# Fitting a nanobody to the charged helices of P-II

How does a binder grip a surface where acidic and basic side chains lie close together? A charge that attracts one neighbor may repel the next, and covering either means displacing water. This is the problem posed by a largely helical site on nitrogen regulatory protein P-II from Alphaproteobacteria. All structures and binding outcomes here are computer predictions rather than measurements.

Target sequence: MIETVTRKRIEILADTALLTRVTDAIERADITGWSVTPVLSGKGSDGHWREERVMGTDKVIVLTIAAEDKAMALAEDLAPVLTKYGFILSMWDVQVIRGERF

Starting nanobody: QVQLQESGGGLVQAGGSLRLSCAASGITSSRTVMAWYRQTPGKQRERIAIIYSSGITYYVDSVKGRFTISRDDAKNTMYLQMNSLIPEDTAVYYCNLWELGPDGDEQFWGRGTQVTVSS

The two are predicted to dock like this:
Amino acid sequence: MIETVTRKRIEILADTALLTRVTDAIERADITGWSVTPVLSGKGSDGHWREERVMGTDKVIVLTIAAEDKAMALAEDLAPVLTKYGFILSMWDVQVIRGERF
Amino acid sequence: QVQLQESGGGLVQAGGSLRLSCAASGITSSRTVMAWYRQTPGKQRERIAIIYSSGITYYVDSVKGRFTISRDDAKNTMYLQMNSLIPEDTAVYYCNLWELGPDGDEQFWGRGTQVTVSS
Repeated sequence: MIETVTRKRIEILADTALLTRVTDAIERADITGWSVTPVLSGKGSDGHWREERVMGTDKVIVLTIAAEDKAMALAEDLAPVLTKYGFILSMWDVQVIRGERF
Repeated sequence: QVQLQESGGGLVQAGGSLRLSCAASGITSSRTVMAWYRQTPGKQRERIAIIYSSGITYYVDSVKGRFTISRDDAKNTMYLQMNSLIPEDTAVYYCNLWELGPDGDEQFWGRGTQVTVSS
């Protein structure tokens, strides 16, 4: 039987220009890893990042997994940017496979 | 501008206790994260404990169960209760504060207080 633990999967839609603010918050919460993916295009109620641009990415998605208390610390840390810039932080429970057997 | 002042350091025998305090002034944000770091000569500063405004805390393994971080936001003061001290805890202890804002965050440091644990 494969052992699992319950963790929060965390997804943050953020401005590329503020990526360091997000990754600093992740590190402050003692979360050991994250991935960053570019967003090719998208639409929000603001509509800002689907407007005309020179090639490049306006938005990124930052992905990580953390225990619930660390996820809540991360949300607290980022609350000002969520409010002002319309970043979207979402999370859900996942089962994480420990990988103790190869 | 935020200013941080540590106090409570000193010389203590192994097995003893100390309580460090960090008084903060000039805070303009309602959202702060505070931490204690320590540094021995020739090594980088190590964060040993952190506390969020919500009361969430984390510790490095070397101090878990012996040290307790707390904060009193009415006094803008953070504390570190250090129990069961060992000579390896000898270091300069620094107060650290992040002011969290929508345009970025800003980090502030205290001057440090020496803790010396004798055998």

Numbering is sequential along each chain and follows no antibody scheme. Each mutant is made from, and compared with, the working design, meaning the best nanobody so far.

## CDR3 and its neighboring loops

Problem: Binder Tyr52 hydrogen-bonds to the backbone of target Arg28 and Ala29 and rests on Ala73 and Glu76. Binder Trp98 lies against target Arg28. Is the mutant with p.Tyr52Trp and p.Trp98Asp predicted to bind more strongly?

Solution: No, predicted binding is far weaker, and no reliable pose emerges. Lost aromatic packing may contribute, but neither mutation can be singled out.

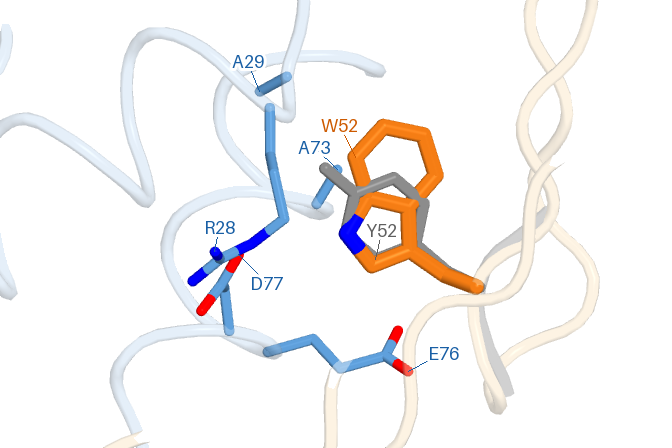
The p.Tyr52Trp mutation overlaid on the earlier pose, with the old side chain gray, the new orange, and target Arg28, Ala29, Ala73, Glu76 and Asp77 blue. Here and below, any dashes link polar atoms that lie close in one sampled model; the text follows the consensus of the predictions, so the two can differ.

Problem: Binder Gly101 grazes target Arg21, Pro80 and Val81. If only mutants with better predicted binding are worth making, does p.Gly101Asn qualify?

Solution: It doesn't; predicted binding falls, despite a new backbone hydrogen bond to target Arg21. The loop may need glycine's flexibility.

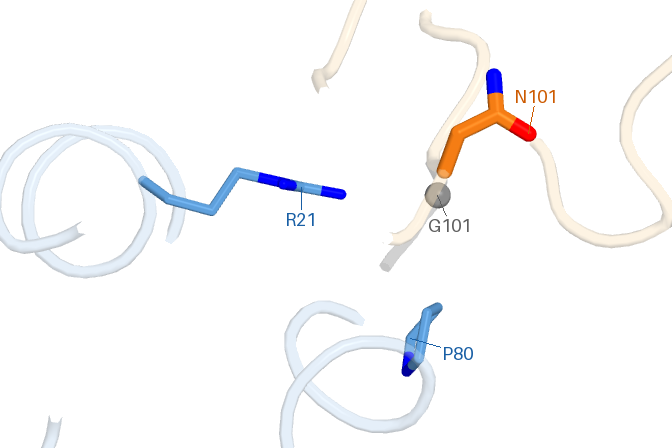
The p.Gly101Asn mutation with target Arg21 and Pro80.

Problem: Binder Arg31 rests on target Pro80. Binder Asp105 forms salt bridges with target Arg21 and Arg28, close to Asp24 and Asp77. Do p.Arg31Gln and p.Asp105Ala strengthen the modelled hold?

Solution: Yes, predicted binding strengthens, and both are kept. Gln31 still meets target Pro80, Ala105 only brushes the arginines, and binder Pro102 and Asp103 gain packing against target Tyr85. Relief of acidic repulsion may outweigh the lost salt bridges, though neither mutation is tested alone.

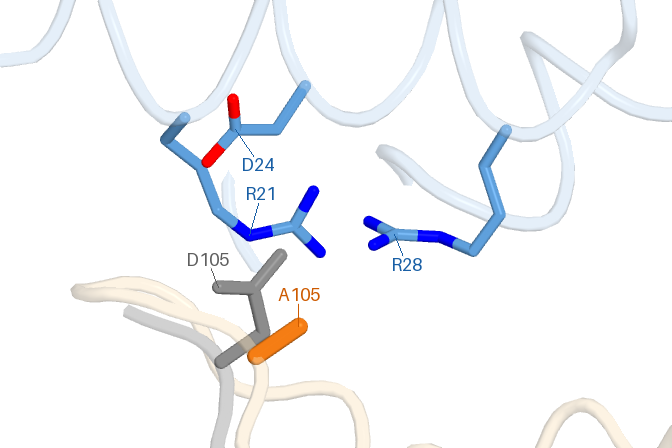
The p.Asp105Ala mutation with target Arg21, Asp24 and Arg28.

Problem: The backbone of binder Gly101 now hydrogen-bonds to target Arg21. After p.Gly101Trp, how well is the nanobody expected to bind?

Solution: Less well, by prediction. That bond survives and binder Gly104 adds another, but binder Tyr52 and Asp103 lose their hydrogen bonds. The bulky ring may shift the nanobody's seating.

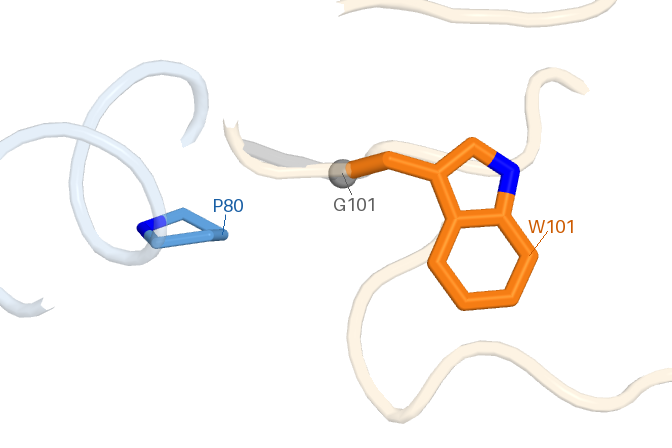
The p.Gly101Trp mutation with target Pro80.

Problem: Binder Gly101 bonds to target Arg21, while binder Pro102 nestles against target Pro80, Lys84 and Tyr85. Are p.Gly101Ser and p.Pro102Asp together predicted to improve binding?

Solution: No, computed binding is much weaker, and the pose is uncertain. Replacing both glycine and proline plausibly disturbs the loop's shape.

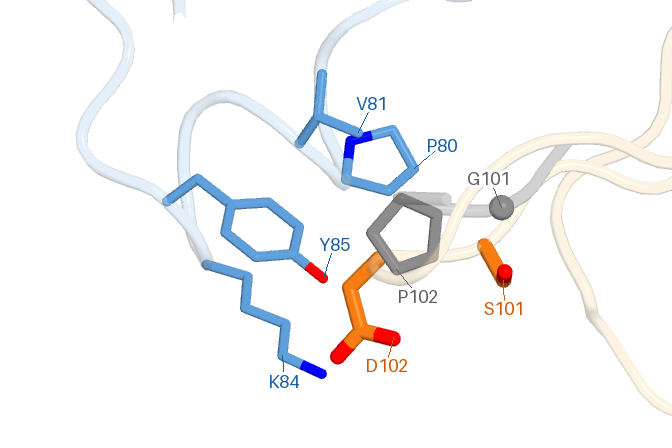
The p.Gly101Ser and p.Pro102Asp mutations with target Pro80, Val81, Lys84 and Tyr85.

## CDR2 and CDR3 along the helices

Problem: Binder Tyr58 lies against target Asp69, Lys70 and Ala73, hydrogen-bonding to the backbone of Asp69 and Lys70. Does p.Tyr58Phe qualify as a predicted improvement?

Solution: It does; predicted binding rises, and Phe58 joins the working design. The ring keeps its packing without the hydrogen bonds, and binder Arg47 gains a salt bridge to target Asp30. Perhaps the hydroxyl's bonds do not repay the cost of shedding water.

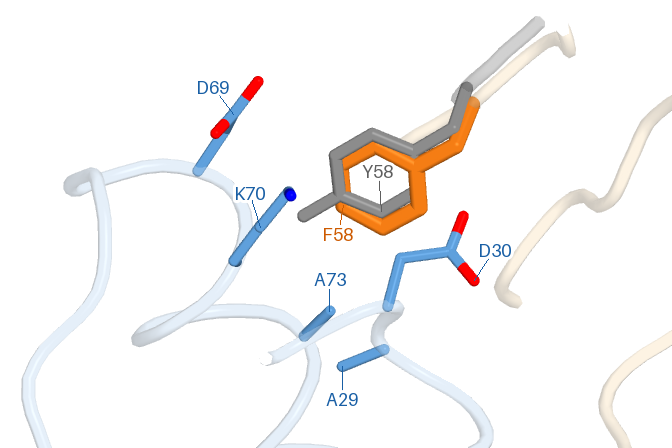
The p.Tyr58Phe mutation with target Ala29, Asp30, Asp69, Lys70 and Ala73.

Problem: Binder Tyr52 engages target Arg28, Ala73 and Glu76, and binder Pro102 meets target Pro80, Lys84 and Tyr85. Do p.Tyr52Leu and p.Pro102Asp tighten the modelled grip?

Solution: No, predicted binding weakens greatly. In a different pose, Leu52 skims target Thr16 and Leu19, while Asp102 makes a backbone hydrogen bond to target Arg21 and a salt bridge to Arg28. One or both original residues probably help set the orientation.

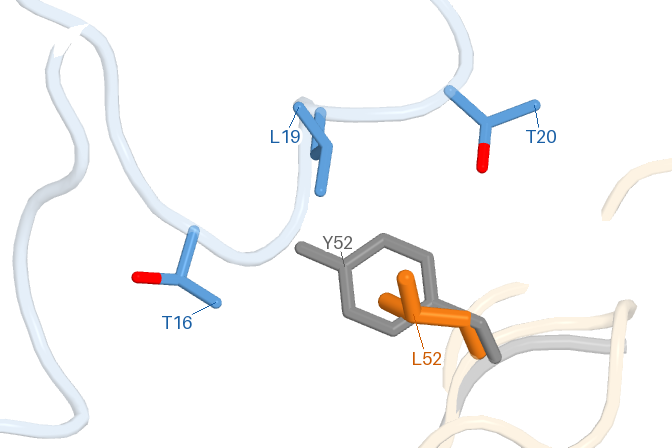
The p.Tyr52Leu mutation, with the old binder overlaid on the new pose, and target Thr16, Leu19 and Thr20.

Problem: Binder Leu100 leans on target Asp77. After p.Leu100Asp, how good is predicted binding?

Solution: Predicted binding is far poorer. Asp100 gains a salt bridge to target Arg21, but binder Asp103 loses its bonds to target Lys84 and Tyr85. Repulsion from target Asp77 may displace the loop.

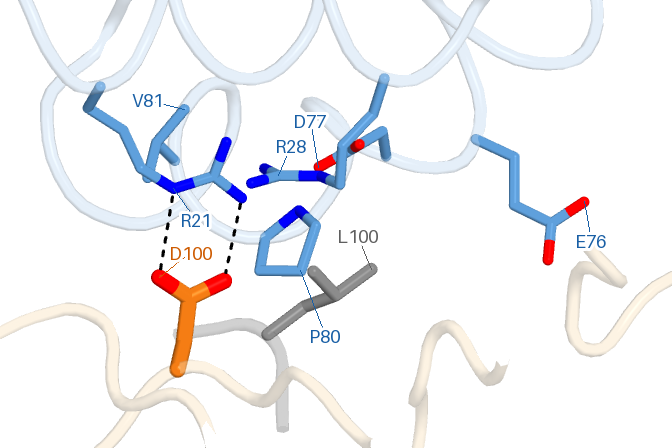
The p.Leu100Asp mutation with target residues including Arg21 and Asp77.

Problem: Binder Ser54 hydrogen-bonds to target Glu76 through both backbone and side chain. Is the p.Ser54His mutant predicted to bind more strongly?

Solution: No, it is predicted to bind far more weakly. Histidine touches the glutamate but makes neither bond, suggesting that a small hydroxyl side chain suits this carboxylate.

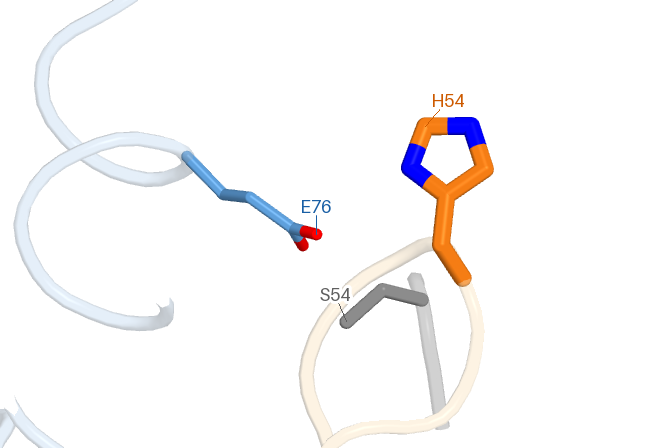
The p.Ser54His mutation with target Glu76.

Problem: Binder Ser54 bonds to target Glu76, and binder Leu100 covers target Asp77. Would p.Ser54Thr with p.Leu100Ser earn a place in a budget reserved for predicted gains?

Solution: It wouldn't; predicted binding drops steeply, leaving no dependable pose. Threonine's branch may crowd its site, or serine may be too small to replace leucine.

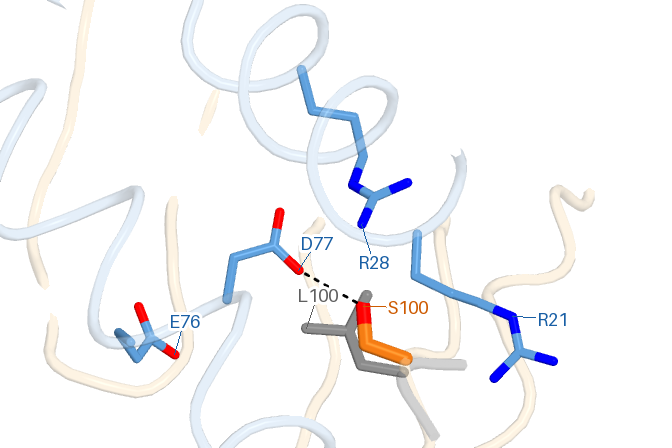
The p.Leu100Ser mutation with target Arg21, Arg28, Glu76 and Asp77.

Problem: Binder Tyr52 bonds to the backbone of target Arg28, and binder Leu100 contacts target Asp77. Do p.Tyr52Trp and p.Leu100Val strengthen the computed hold?

Solution: No, predicted binding becomes much weaker. Trp52 packs broadly and hydrogen-bonds to target Asp77 instead, while Val100 scarcely reaches the target. The lost backbone bond, the shorter side chain at position 100, or both could be responsible.

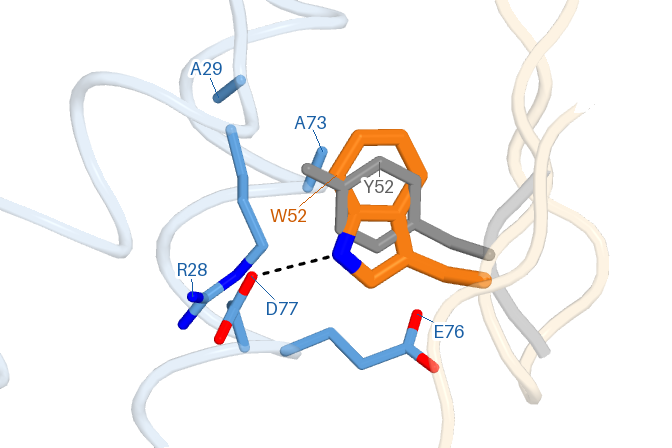
The p.Tyr52Trp mutation with target Arg28, Ala29, Ala73, Glu76 and Asp77.

Problem: Binder Ile56 sits on target Met72 and Ala73, and binder Leu100 on target Asp77. After p.Ile56Trp and p.Leu100Phe, how well is the mutant expected to bind?

Solution: Far less well, by prediction. Both rings keep the old partners, with Trp56 adding target Asp69 and Phe100 adding target Arg28. These contacts do not explain the decline.

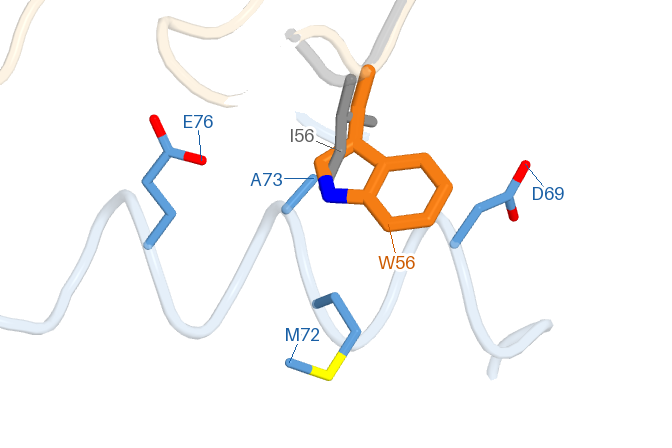
The p.Ile56Trp mutation with target Asp69, Met72, Ala73 and Glu76.

## The CDR3 tip and the CDR2 face

Problem: Binder Ser54 bonds to target Glu76. Binder Asp103 forms a salt bridge with target Lys84 and a hydrogen bond with Tyr85. Are p.Ser54Tyr and p.Asp103Leu predicted to improve binding?

Solution: No, modelled binding is far weaker. Tyr54 keeps the backbone bond and Leu103 rests on target Tyr85, but the side-chain bonds at both positions vanish. Packing seems a poor substitute for them.

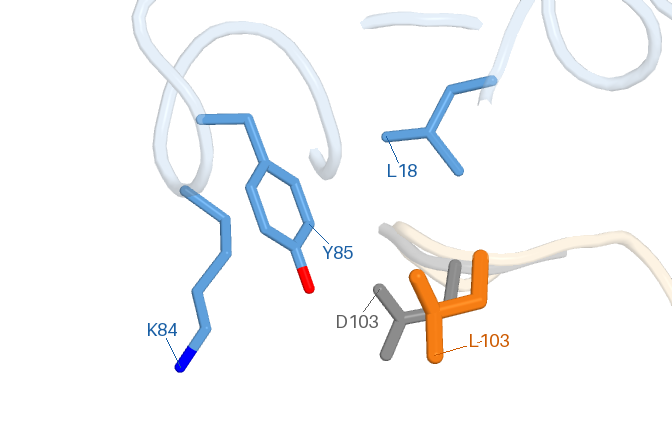
The p.Asp103Leu mutation with target Leu18, Lys84 and Tyr85.

Problem: Binder Gly104 lightly touches target Arg21, and binder Ala105 brushes target Arg21 and Arg28. Does p.Gly104Asp with p.Ala105Tyr qualify as a predicted gain?

Solution: It qualifies; predicted binding goes up, and both are kept. Tyr105 lies across target Arg21, Asp24 and Arg28, hydrogen-bonding to the latter two, while Asp104 makes no lasting contact. Binder Gln31 and Leu100 also gain hydrogen bonds. A neutral, polar ring plausibly suits these mixed charges, although an indirect effect of Asp104 remains possible.

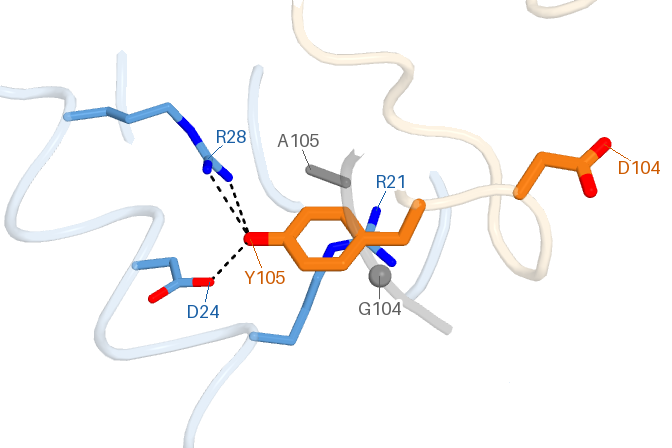
The p.Gly104Asp and p.Ala105Tyr mutations with target Arg21, Asp24 and Arg28.

Problem: Binder Ile50 meets target Arg28, and binder Ile56 covers target Met72 and Ala73. Do p.Ile50Tyr and p.Ile56Asn strengthen the modelled grip?

Solution: No, predicted binding weakens sharply. Tyr50 bonds to the backbone of target Arg28, but binder Tyr52 and Gln31 lose their hydrogen bonds, and Asn56 merely grazes target Glu76. Competition between the tyrosines or lost hydrophobic packing may be the cause.

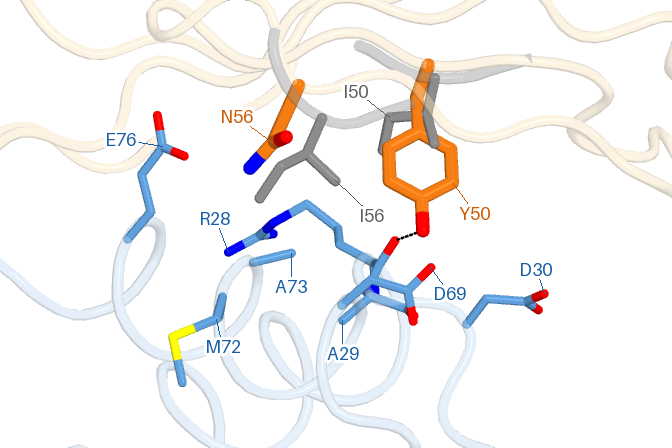
The p.Ile50Tyr and p.Ile56Asn mutations with target residues including Arg28, Met72, Ala73 and Glu76.

Problem: Binder Phe58 rests on target Ala29, Asp69, Lys70 and Ala73. Binder Leu100 touches target Asp77 and bonds through its backbone to Arg21. After p.Phe58Leu and p.Leu100Tyr, how does predicted binding fare?

Solution: Predicted binding is much worse. Leu58 loses target Ala73, and Tyr100 reaches target Pro80 but gives up the backbone bond. Binder Gln31 and Tyr52 also lose their hydrogen bonds, suggesting a wider disturbance of the fit.

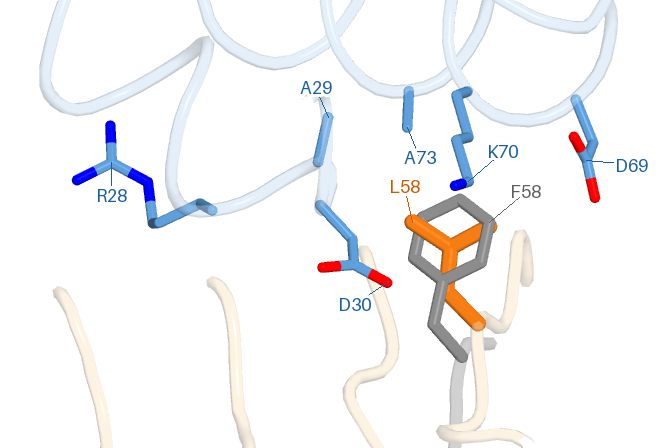
The p.Phe58Leu mutation with target Ala29, Asp30, Asp69, Lys70 and Ala73.

## The whole interface

The best design carries p.Arg31Gln, p.Tyr58Phe, p.Gly104Asp and p.Asp105Tyr, the last reached by way of alanine. It is predicted to bind far better than the starting nanobody, with a confidently modelled interface.

Final sequence: QVQLQESGGGLVQAGGSLRLSCAASGITSSQTVMAWYRQTPGKQRERIAIIYSSGITFYVDSVKGRFTISRDDAKNTMYLQMNSLIPEDTAVYYCNLWELGPDDYEQFWGRGTQVTVSS

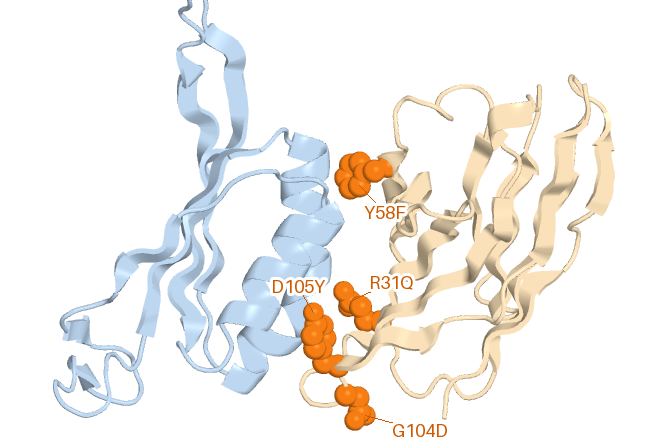
The final complex, with the target pale blue, the binder pale orange, and side chains that differ from the start as orange spheres.

In the binder's CDR2, the predictions favor Tyr52 for bonding to the target backbone, small Ser54 for target Glu76, and hydrophobic Ile56 and Phe58 around target Ala73. In CDR3, they favor nonpolar Leu100, the Gly101–Pro102 pair, acidic Asp103 facing target Lys84 and Tyr85, and neutral, aromatic Tyr105 across target Arg21, Asp24 and Arg28. Single mutations support the choices at binder positions 54, 58, 100 and 101; the others rest on contacts and paired mutations.

The predictions discourage placing acids beside the target's aspartates, enlarging binder Gly101 or Ser54, and adding bulk merely to touch more of the surface.